Side-chain swaps in a nanobody against a bacterial GIY-YIG domain-containing protein

The target is a bacterial GIY-YIG domain-containing protein: MHYVYVLRSLKTGRYYIGSTEDLTKRLERHNSGKNKSTKIGIPWVLAYKENFPTEQDAYRREMQIKRFKGGAAFKELLK

The starting nanobody, numbered sequentially along its chain: DVQLQASGGGSVQAGGSLRLSCVASQNISSFYTMGWYRQVPGSQRERVALIVGSRAFYAGSVEGRFTISRDNAKNSIYLQMNNLKPEDSAVYYCRANDGSDYWGQGTQVTVSS

This is the structural model for those sequences.
Amino acid sequence: MHYVYVLRSLKTGRYYIGSTEDLTKRLERHNSGKNKSTKIGIPWVLAYKENFPTEQDAYRREMQIKRFKGGAAFKELLK
Amino acid sequence: DVQLQASGGGSVQAGGSLRLSCVASQNISSFYTMGWYRQVPGSQRERVALIVGSRAFYAGSVEGRFTISRDNAKNSIYLQMNNLKPEDSAVYYCRANDGSDYWGQGTQVTVSS
């Protein structure tokens, strides 16, 4: 099982988009400060997740969501 | 269908302690975030304490006084509240998130001077 996920920073209010096979461990990693790009925004909480059978499908969806660039489509996704 | 039941509220004098409990109807290991929020009449709910994975995070106003914990065997989370102040008076709600949000009914905490 593969996941696309969106995190929200409780510190900055910003979002982070990624994909993983293990959402629990990935969320832990972001909140432990081991990911340079998300360290400043700790704590991170899950705002959205979506399941995929393959890594390729999850990656395609991740890129699609990133192309929303925080606009209306992104906000609709999180509703 | 997830159900959360909060309990343990009551009245205490300032400086006192209370322990809140929240019991889930299903295995809490399935949640990514669990925590406690509080609300006074006329205000928005505010975050008090969260467990995200294995890590606890606290609002600045309660840090050092409150401790959140979980017990997977009992499908429960707890909030140990020490050195209570009148400004801690509120209805306390538990929350769980597995990609969707679930909220418990509130339990009233009242702290007298």

All structures and binding effects here are computed predictions, not measurements.

Step 1 swapped L to Q at position 50 in the binder's CDR2, where the leucine grazed the target's L10 and V45. The variant ranked worse than the starting design, and no reliable binding pose emerged. A polar amide was probably a poor match for these greasy neighbors.

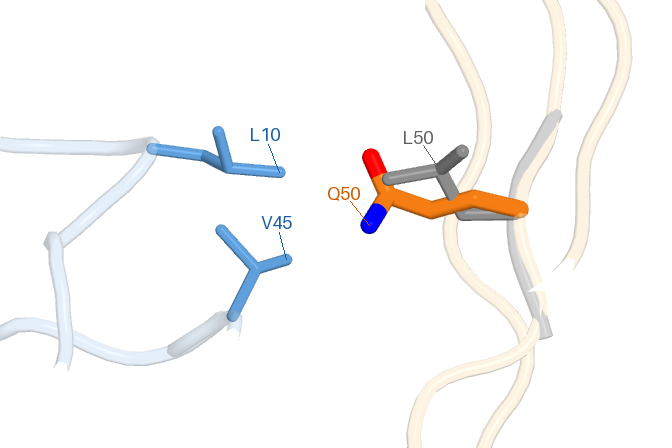
L to Q at position 50, overlaid on the earlier pose near target L10 and V45, with the old side chain gray, the new one orange and target residues blue. In every panel, a dashed line is a polar contact in that particular model; the text follows the consensus of the predictions, so the two can differ.

Step 2 combined Y to R at position 32 in CDR1 with F to N at position 57 in CDR2. Y32 lay against the target's L23, T24, L27, L46 and K49, and F57 against its N31, I42 and P43. The pair was predicted to weaken binding, and the complex could not be placed with confidence. Both swaps took an aromatic ring off a largely nonpolar surface, so either could have been responsible.

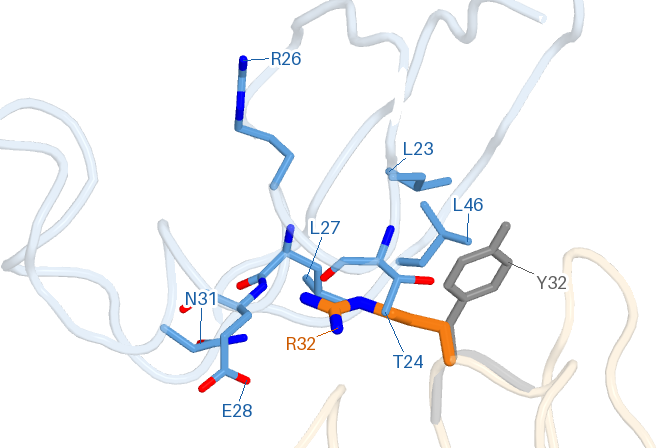
Y to R at position 32, overlaid on the earlier pose near target L23, T24, L27 and L46.

Step 3 made L to F at position 50, beside the target's L10 and V45, and G to R at position 53, where the CDR2 glycine just brushed the target's E28. This design ranked worse and had no dependable pose. Both residues grew, so crowding was plausible at either site.

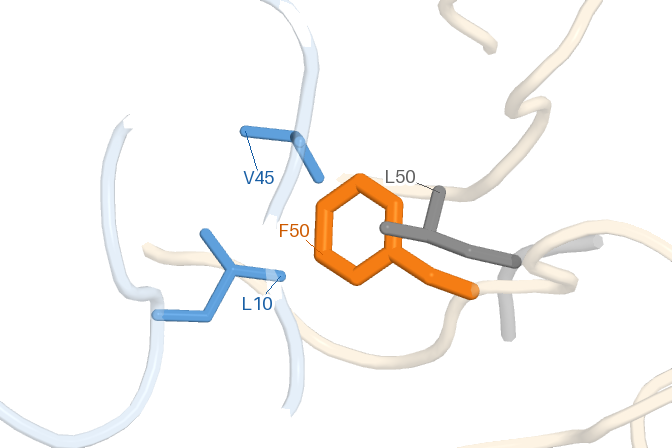
L to F at position 50, with target L10 and V45.

Step 4 paired Y to W at position 32, on the target patch around L23 and L27, with N to M at position 97 in CDR3, which lightly touched the target's L46. The ranking hardly moved, and neither swap was kept. W32 held no consistent contact, but M97 met the target's V45, while the binder's S30 hydrogen-bonded to T24 and its F31 reached L23. The loop seemingly rearranged around the larger ring, with new contacts offsetting lost ones.

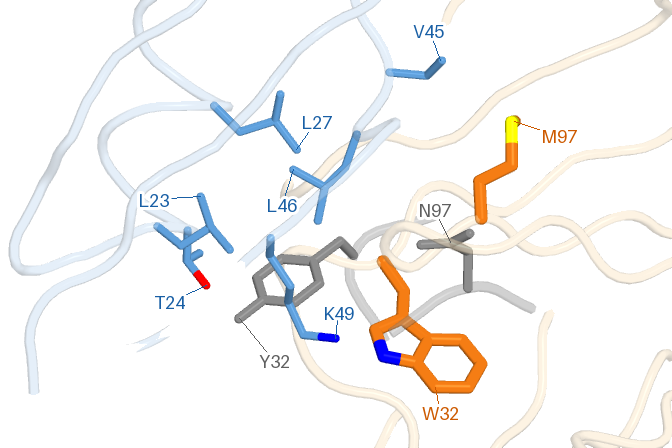
Y to W at position 32 and N to M at position 97, with target L23, T24, L27, V45, L46 and K49.

Step 5 was Y to F at position 32, removing only the hydroxyl from the ring that covered the target's L23, T24, L27, L46 and K49. The swap was computed to be neutral, so tyrosine stayed. Phenylalanine touched the same residues, suggesting that the ring did most of the work.

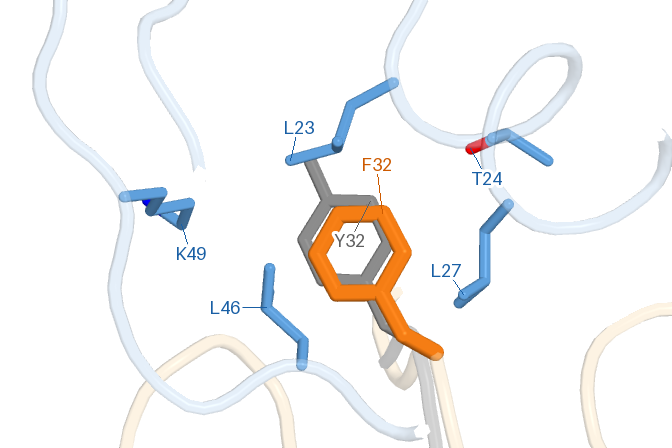
Y to F at position 32, with target L23, T24, L27, L46 and K49.

Step 6 joined Y to R at position 32, on that same patch, with R to G at position 55 in CDR2. R55 formed a salt bridge with the target's E28 and leaned on N31 and S32. The combination was expected to reduce affinity and gave no trustworthy pose. With the ring and the salt bridge removed together, the cost of each was unclear.

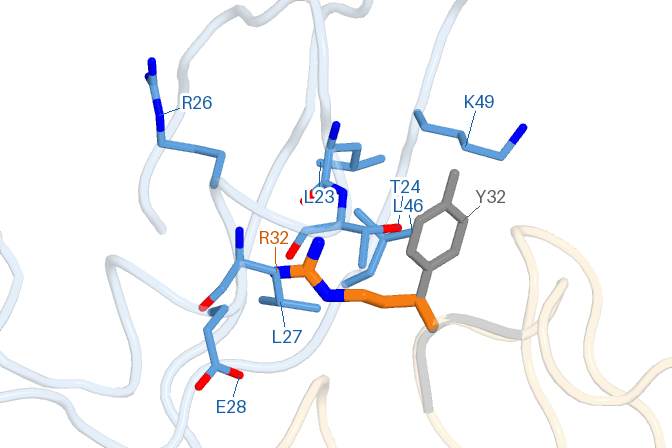
Y to R at position 32, overlaid on the earlier pose near target L23, L27, L46 and K49.

Step 7 changed two CDR2 residues, V to W at position 52 and F to T at position 57. V52 rested on the target's L27, and F57 on N31, I42 and P43. The result ranked worse, with its placement uncertain. Tryptophan may have been too large for the valine's space, threonine too small to replace the ring, or both.

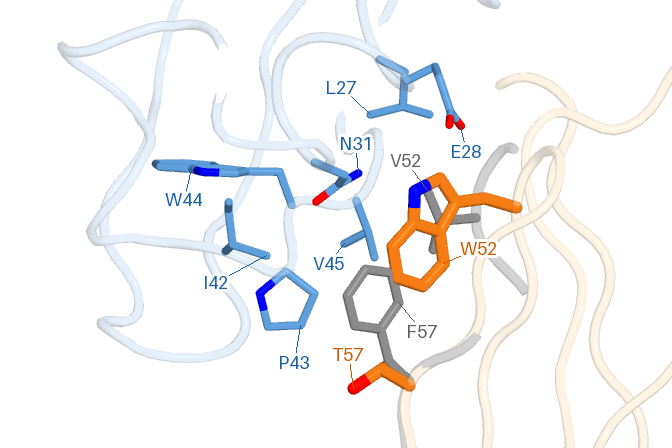
V to W at position 52 and F to T at position 57, overlaid on the earlier pose near target L27, N31, I42 and P43.

Step 8 swapped T to F at position 33 in CDR1 and V to T at position 52. T33 skimmed the target's V45 and L46, while V52 sat on L27. This variant was predicted to bind worse and found no convincing pose. A bulky ring beside the target's strand could have clashed, and a hydroxyl against L27 could have gone without a partner.

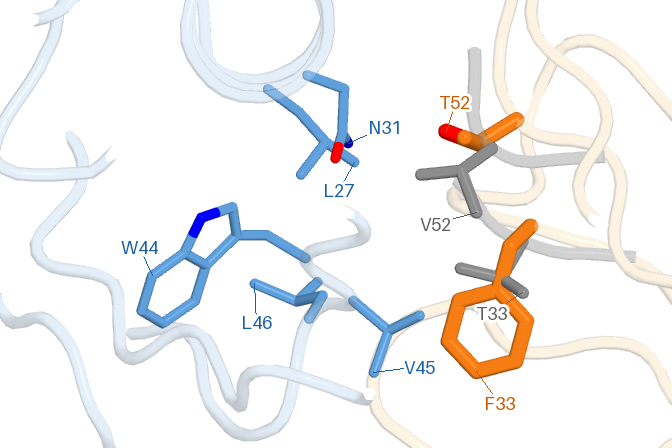
T to F at position 33 and V to T at position 52, overlaid on the earlier pose near target L27, V45 and L46.

Step 9 brought G to H at position 53, at the edge of the target's E28, and F to V at position 57, over N31, I42 and P43. The pair was computed to be unfavorable, and the binding geometry was unresolved. Valine is nonpolar but covers less surface than phenylalanine, though the added bulk at 53 could equally have been the trouble.

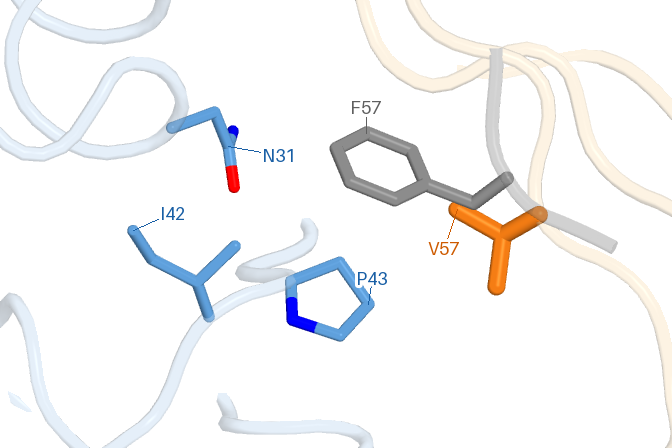
F to V at position 57, with target N31, I42 and P43.

Step 10 was G to S at position 53 alone, where glycine made only glancing contact with the target's E28. It ranked about level with the current lead, still the starting design, and was dropped. Serine sat more fully against E28, so a small side chain apparently fitted, though without a net gain.

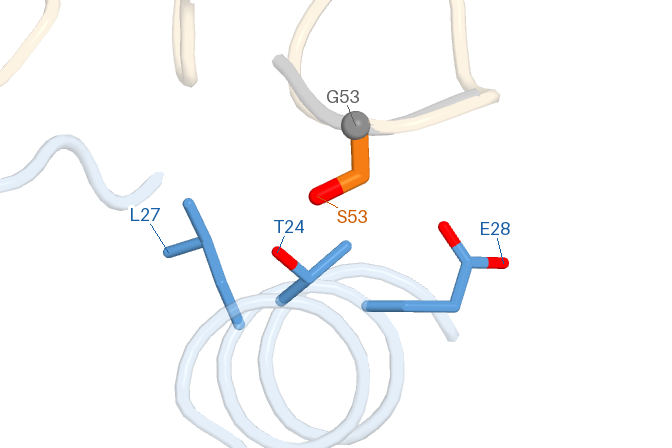
G to S at position 53, with target T24, L27 and E28.

Step 11 isolated Y to R at position 32, replacing the ring on the target's L23, L27 and L46. On its own it was predicted to weaken binding, leaving no reliable pose. A flexible, charged side chain presumably suited those leucines poorly and may have been repelled by the target's K49. This swap could have accounted for steps 2 and 6, so those said little about positions 57 and 55.

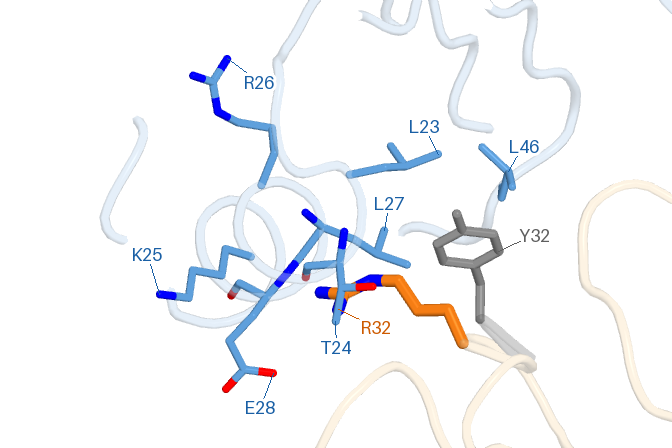
Y to R at position 32, overlaid on the earlier pose near target L23, T24, L27 and L46.

Step 12 isolated G to R at position 53, next to the target's E28. The variant ranked worse and did not settle into a clear pose. Despite the opposite charge on offer, arginine probably needed more room than there was against this helix.

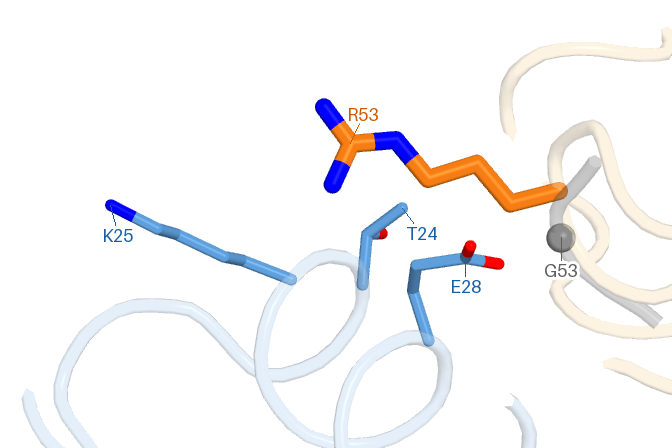
G to R at position 53, with target T24, K25 and E28.

Step 13 made only L to F at position 50, where leucine was in light contact with the target's L10 and V45. Predicted binding was essentially unchanged, and leucine was retained. F50 met L10 and P43, while the binder's F57 lost its contact with N31, which looked like an even trade. That pointed to the arginine as the main problem in step 3.

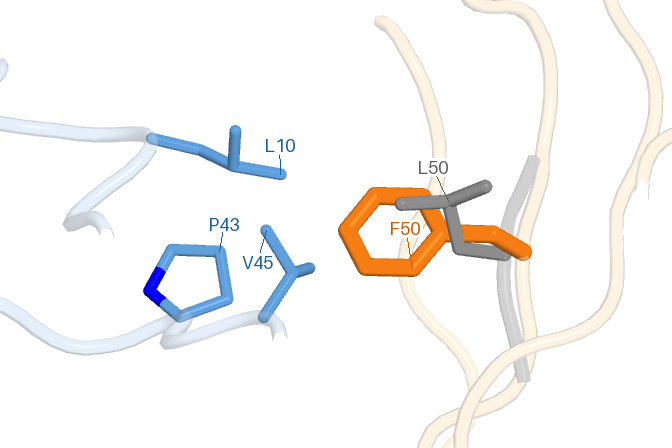
L to F at position 50, with target L10, P43 and V45.

Step 14 swapped G to A at position 53, again at the fringe of the target's E28. This was expected to enhance affinity, and the variant became the current lead. The new methyl group nestled against E28. It may have filled a small gap and steadied the loop, without arginine's bulk or the cost of shielding serine's hydroxyl from water.

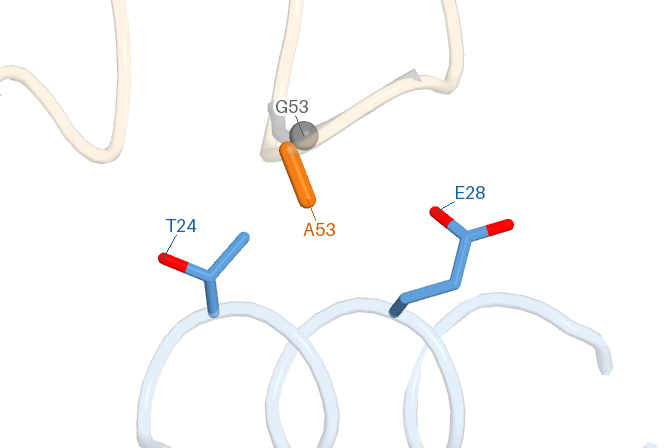
G to A at position 53, with target T24 and E28.

Step 15 added T to N at position 33 and S to Y at position 54 in CDR2. T33 only grazed the target's V45 and L46, whereas S54 hydrogen-bonded to E28, including through the backbone. The design ranked far better and took over as the current lead. N33 lay against V45 and hydrogen-bonded to the backbone of L46, and Y54 gave up the serine's bonds to rest on T24. The binder's L50 closed onto V45, while its framework R47 left L10 and its A53 left E28. An amide anchored to the target's strand and a ring on its helix could each have helped, but neither swap was tested alone.

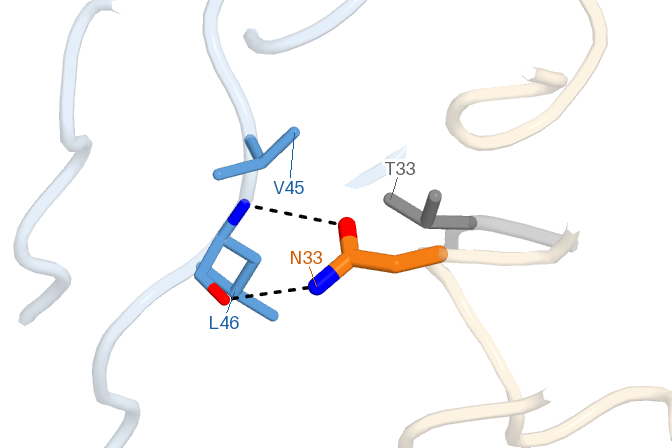
T to N at position 33, with target V45 and L46.

Step 16 was S to G at position 30, a CDR1 residue with no persistent target contact. The swap was computed to make little difference and was not carried forward. G30 only brushed the target's K49, consistent with a peripheral position.

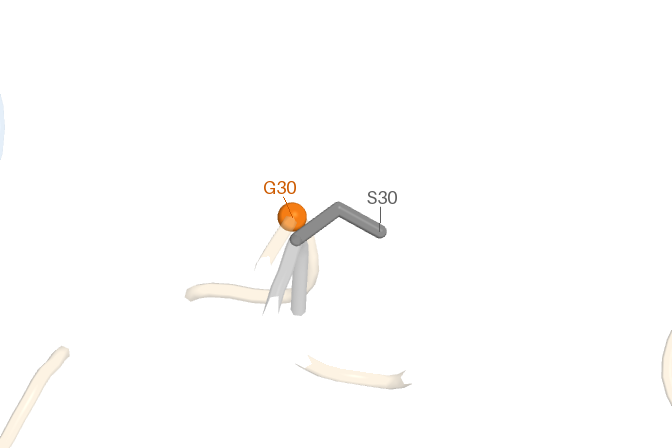
S to G at position 30, with no target residue close enough to be drawn.

Step 17 combined R to T at position 55 with N to Q at position 97. R55 still had its salt bridge to the target's E28 and touched N31 and S32, while N97 by then had no lasting contact. The pair was predicted to strengthen binding, and both swaps were kept. T55 retained the N31 contact, and the binder's Y54 now reached E28. The shorter residue may have made room for that ring, more than repaying the lost salt bridge. Q97 made no regular contact either, so any contribution from it was unexplained, and the credit could not be divided.

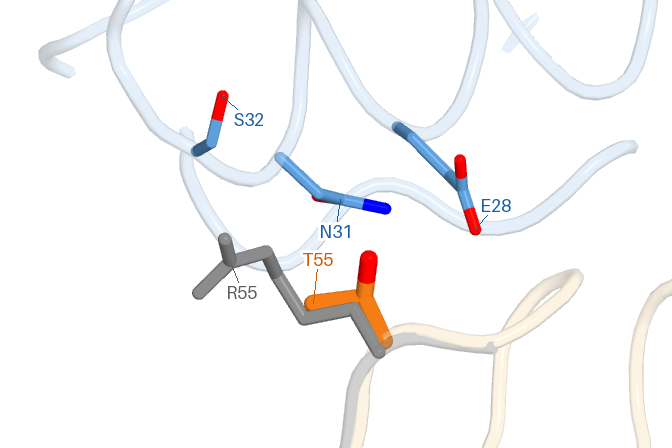
R to T at position 55, with target E28, N31 and S32.

That design was the best overall, carrying N33, A53, Y54, T55 and Q97. It ranked far better than the start and had a confidently predicted interface.

Its sequence: DVQLQASGGGSVQAGGSLRLSCVASQNISSFYNMGWYRQVPGSQRERVALIVAYTAFYAGSVEGRFTISRDNAKNSIYLQMNNLKPEDSAVYYCRAQDGSDYWGQGTQVTVSS

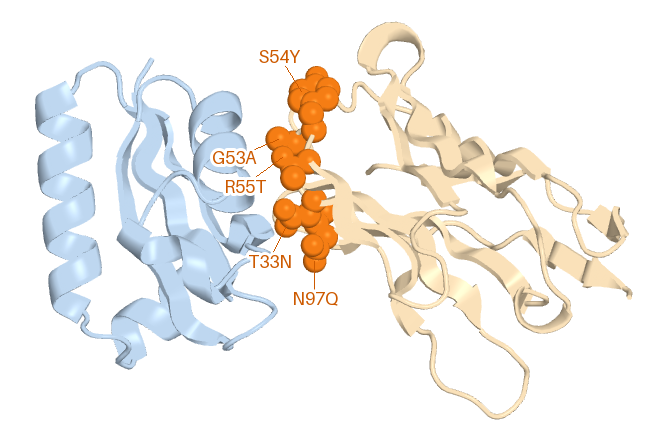
The whole final complex, with the target pale blue, the binder pale orange and the side chains that differ from the start as orange spheres.

The predictions favored an interface carried by CDR1 and CDR2. Binder position 32 wanted a six-membered aromatic ring over the target's L23, L27 and L46. Tyrosine also hydrogen-bonded to T24 in the final model, though phenylalanine had ranked similarly earlier. Beside it, the best design used N33 to reach the backbone of the target's L46, with nonpolar L50 and V52 covering V45 and L27. Along the target's helix, the preferred arrangement was a small A53 against T24, an aromatic Y54 across T24 and E28, and a compact T55 at N31. The salt bridge to E28 was dispensable in that setting. F57 on N31, I42 and P43 looked worth keeping, although it was only ever replaced alongside another swap.

The clearest things to avoid were arginine at binder positions 32 or 53 and glutamine at 50. Large rings at 33, 52 or 53, and threonine at 52, were also suspect, but only on the evidence of paired swaps.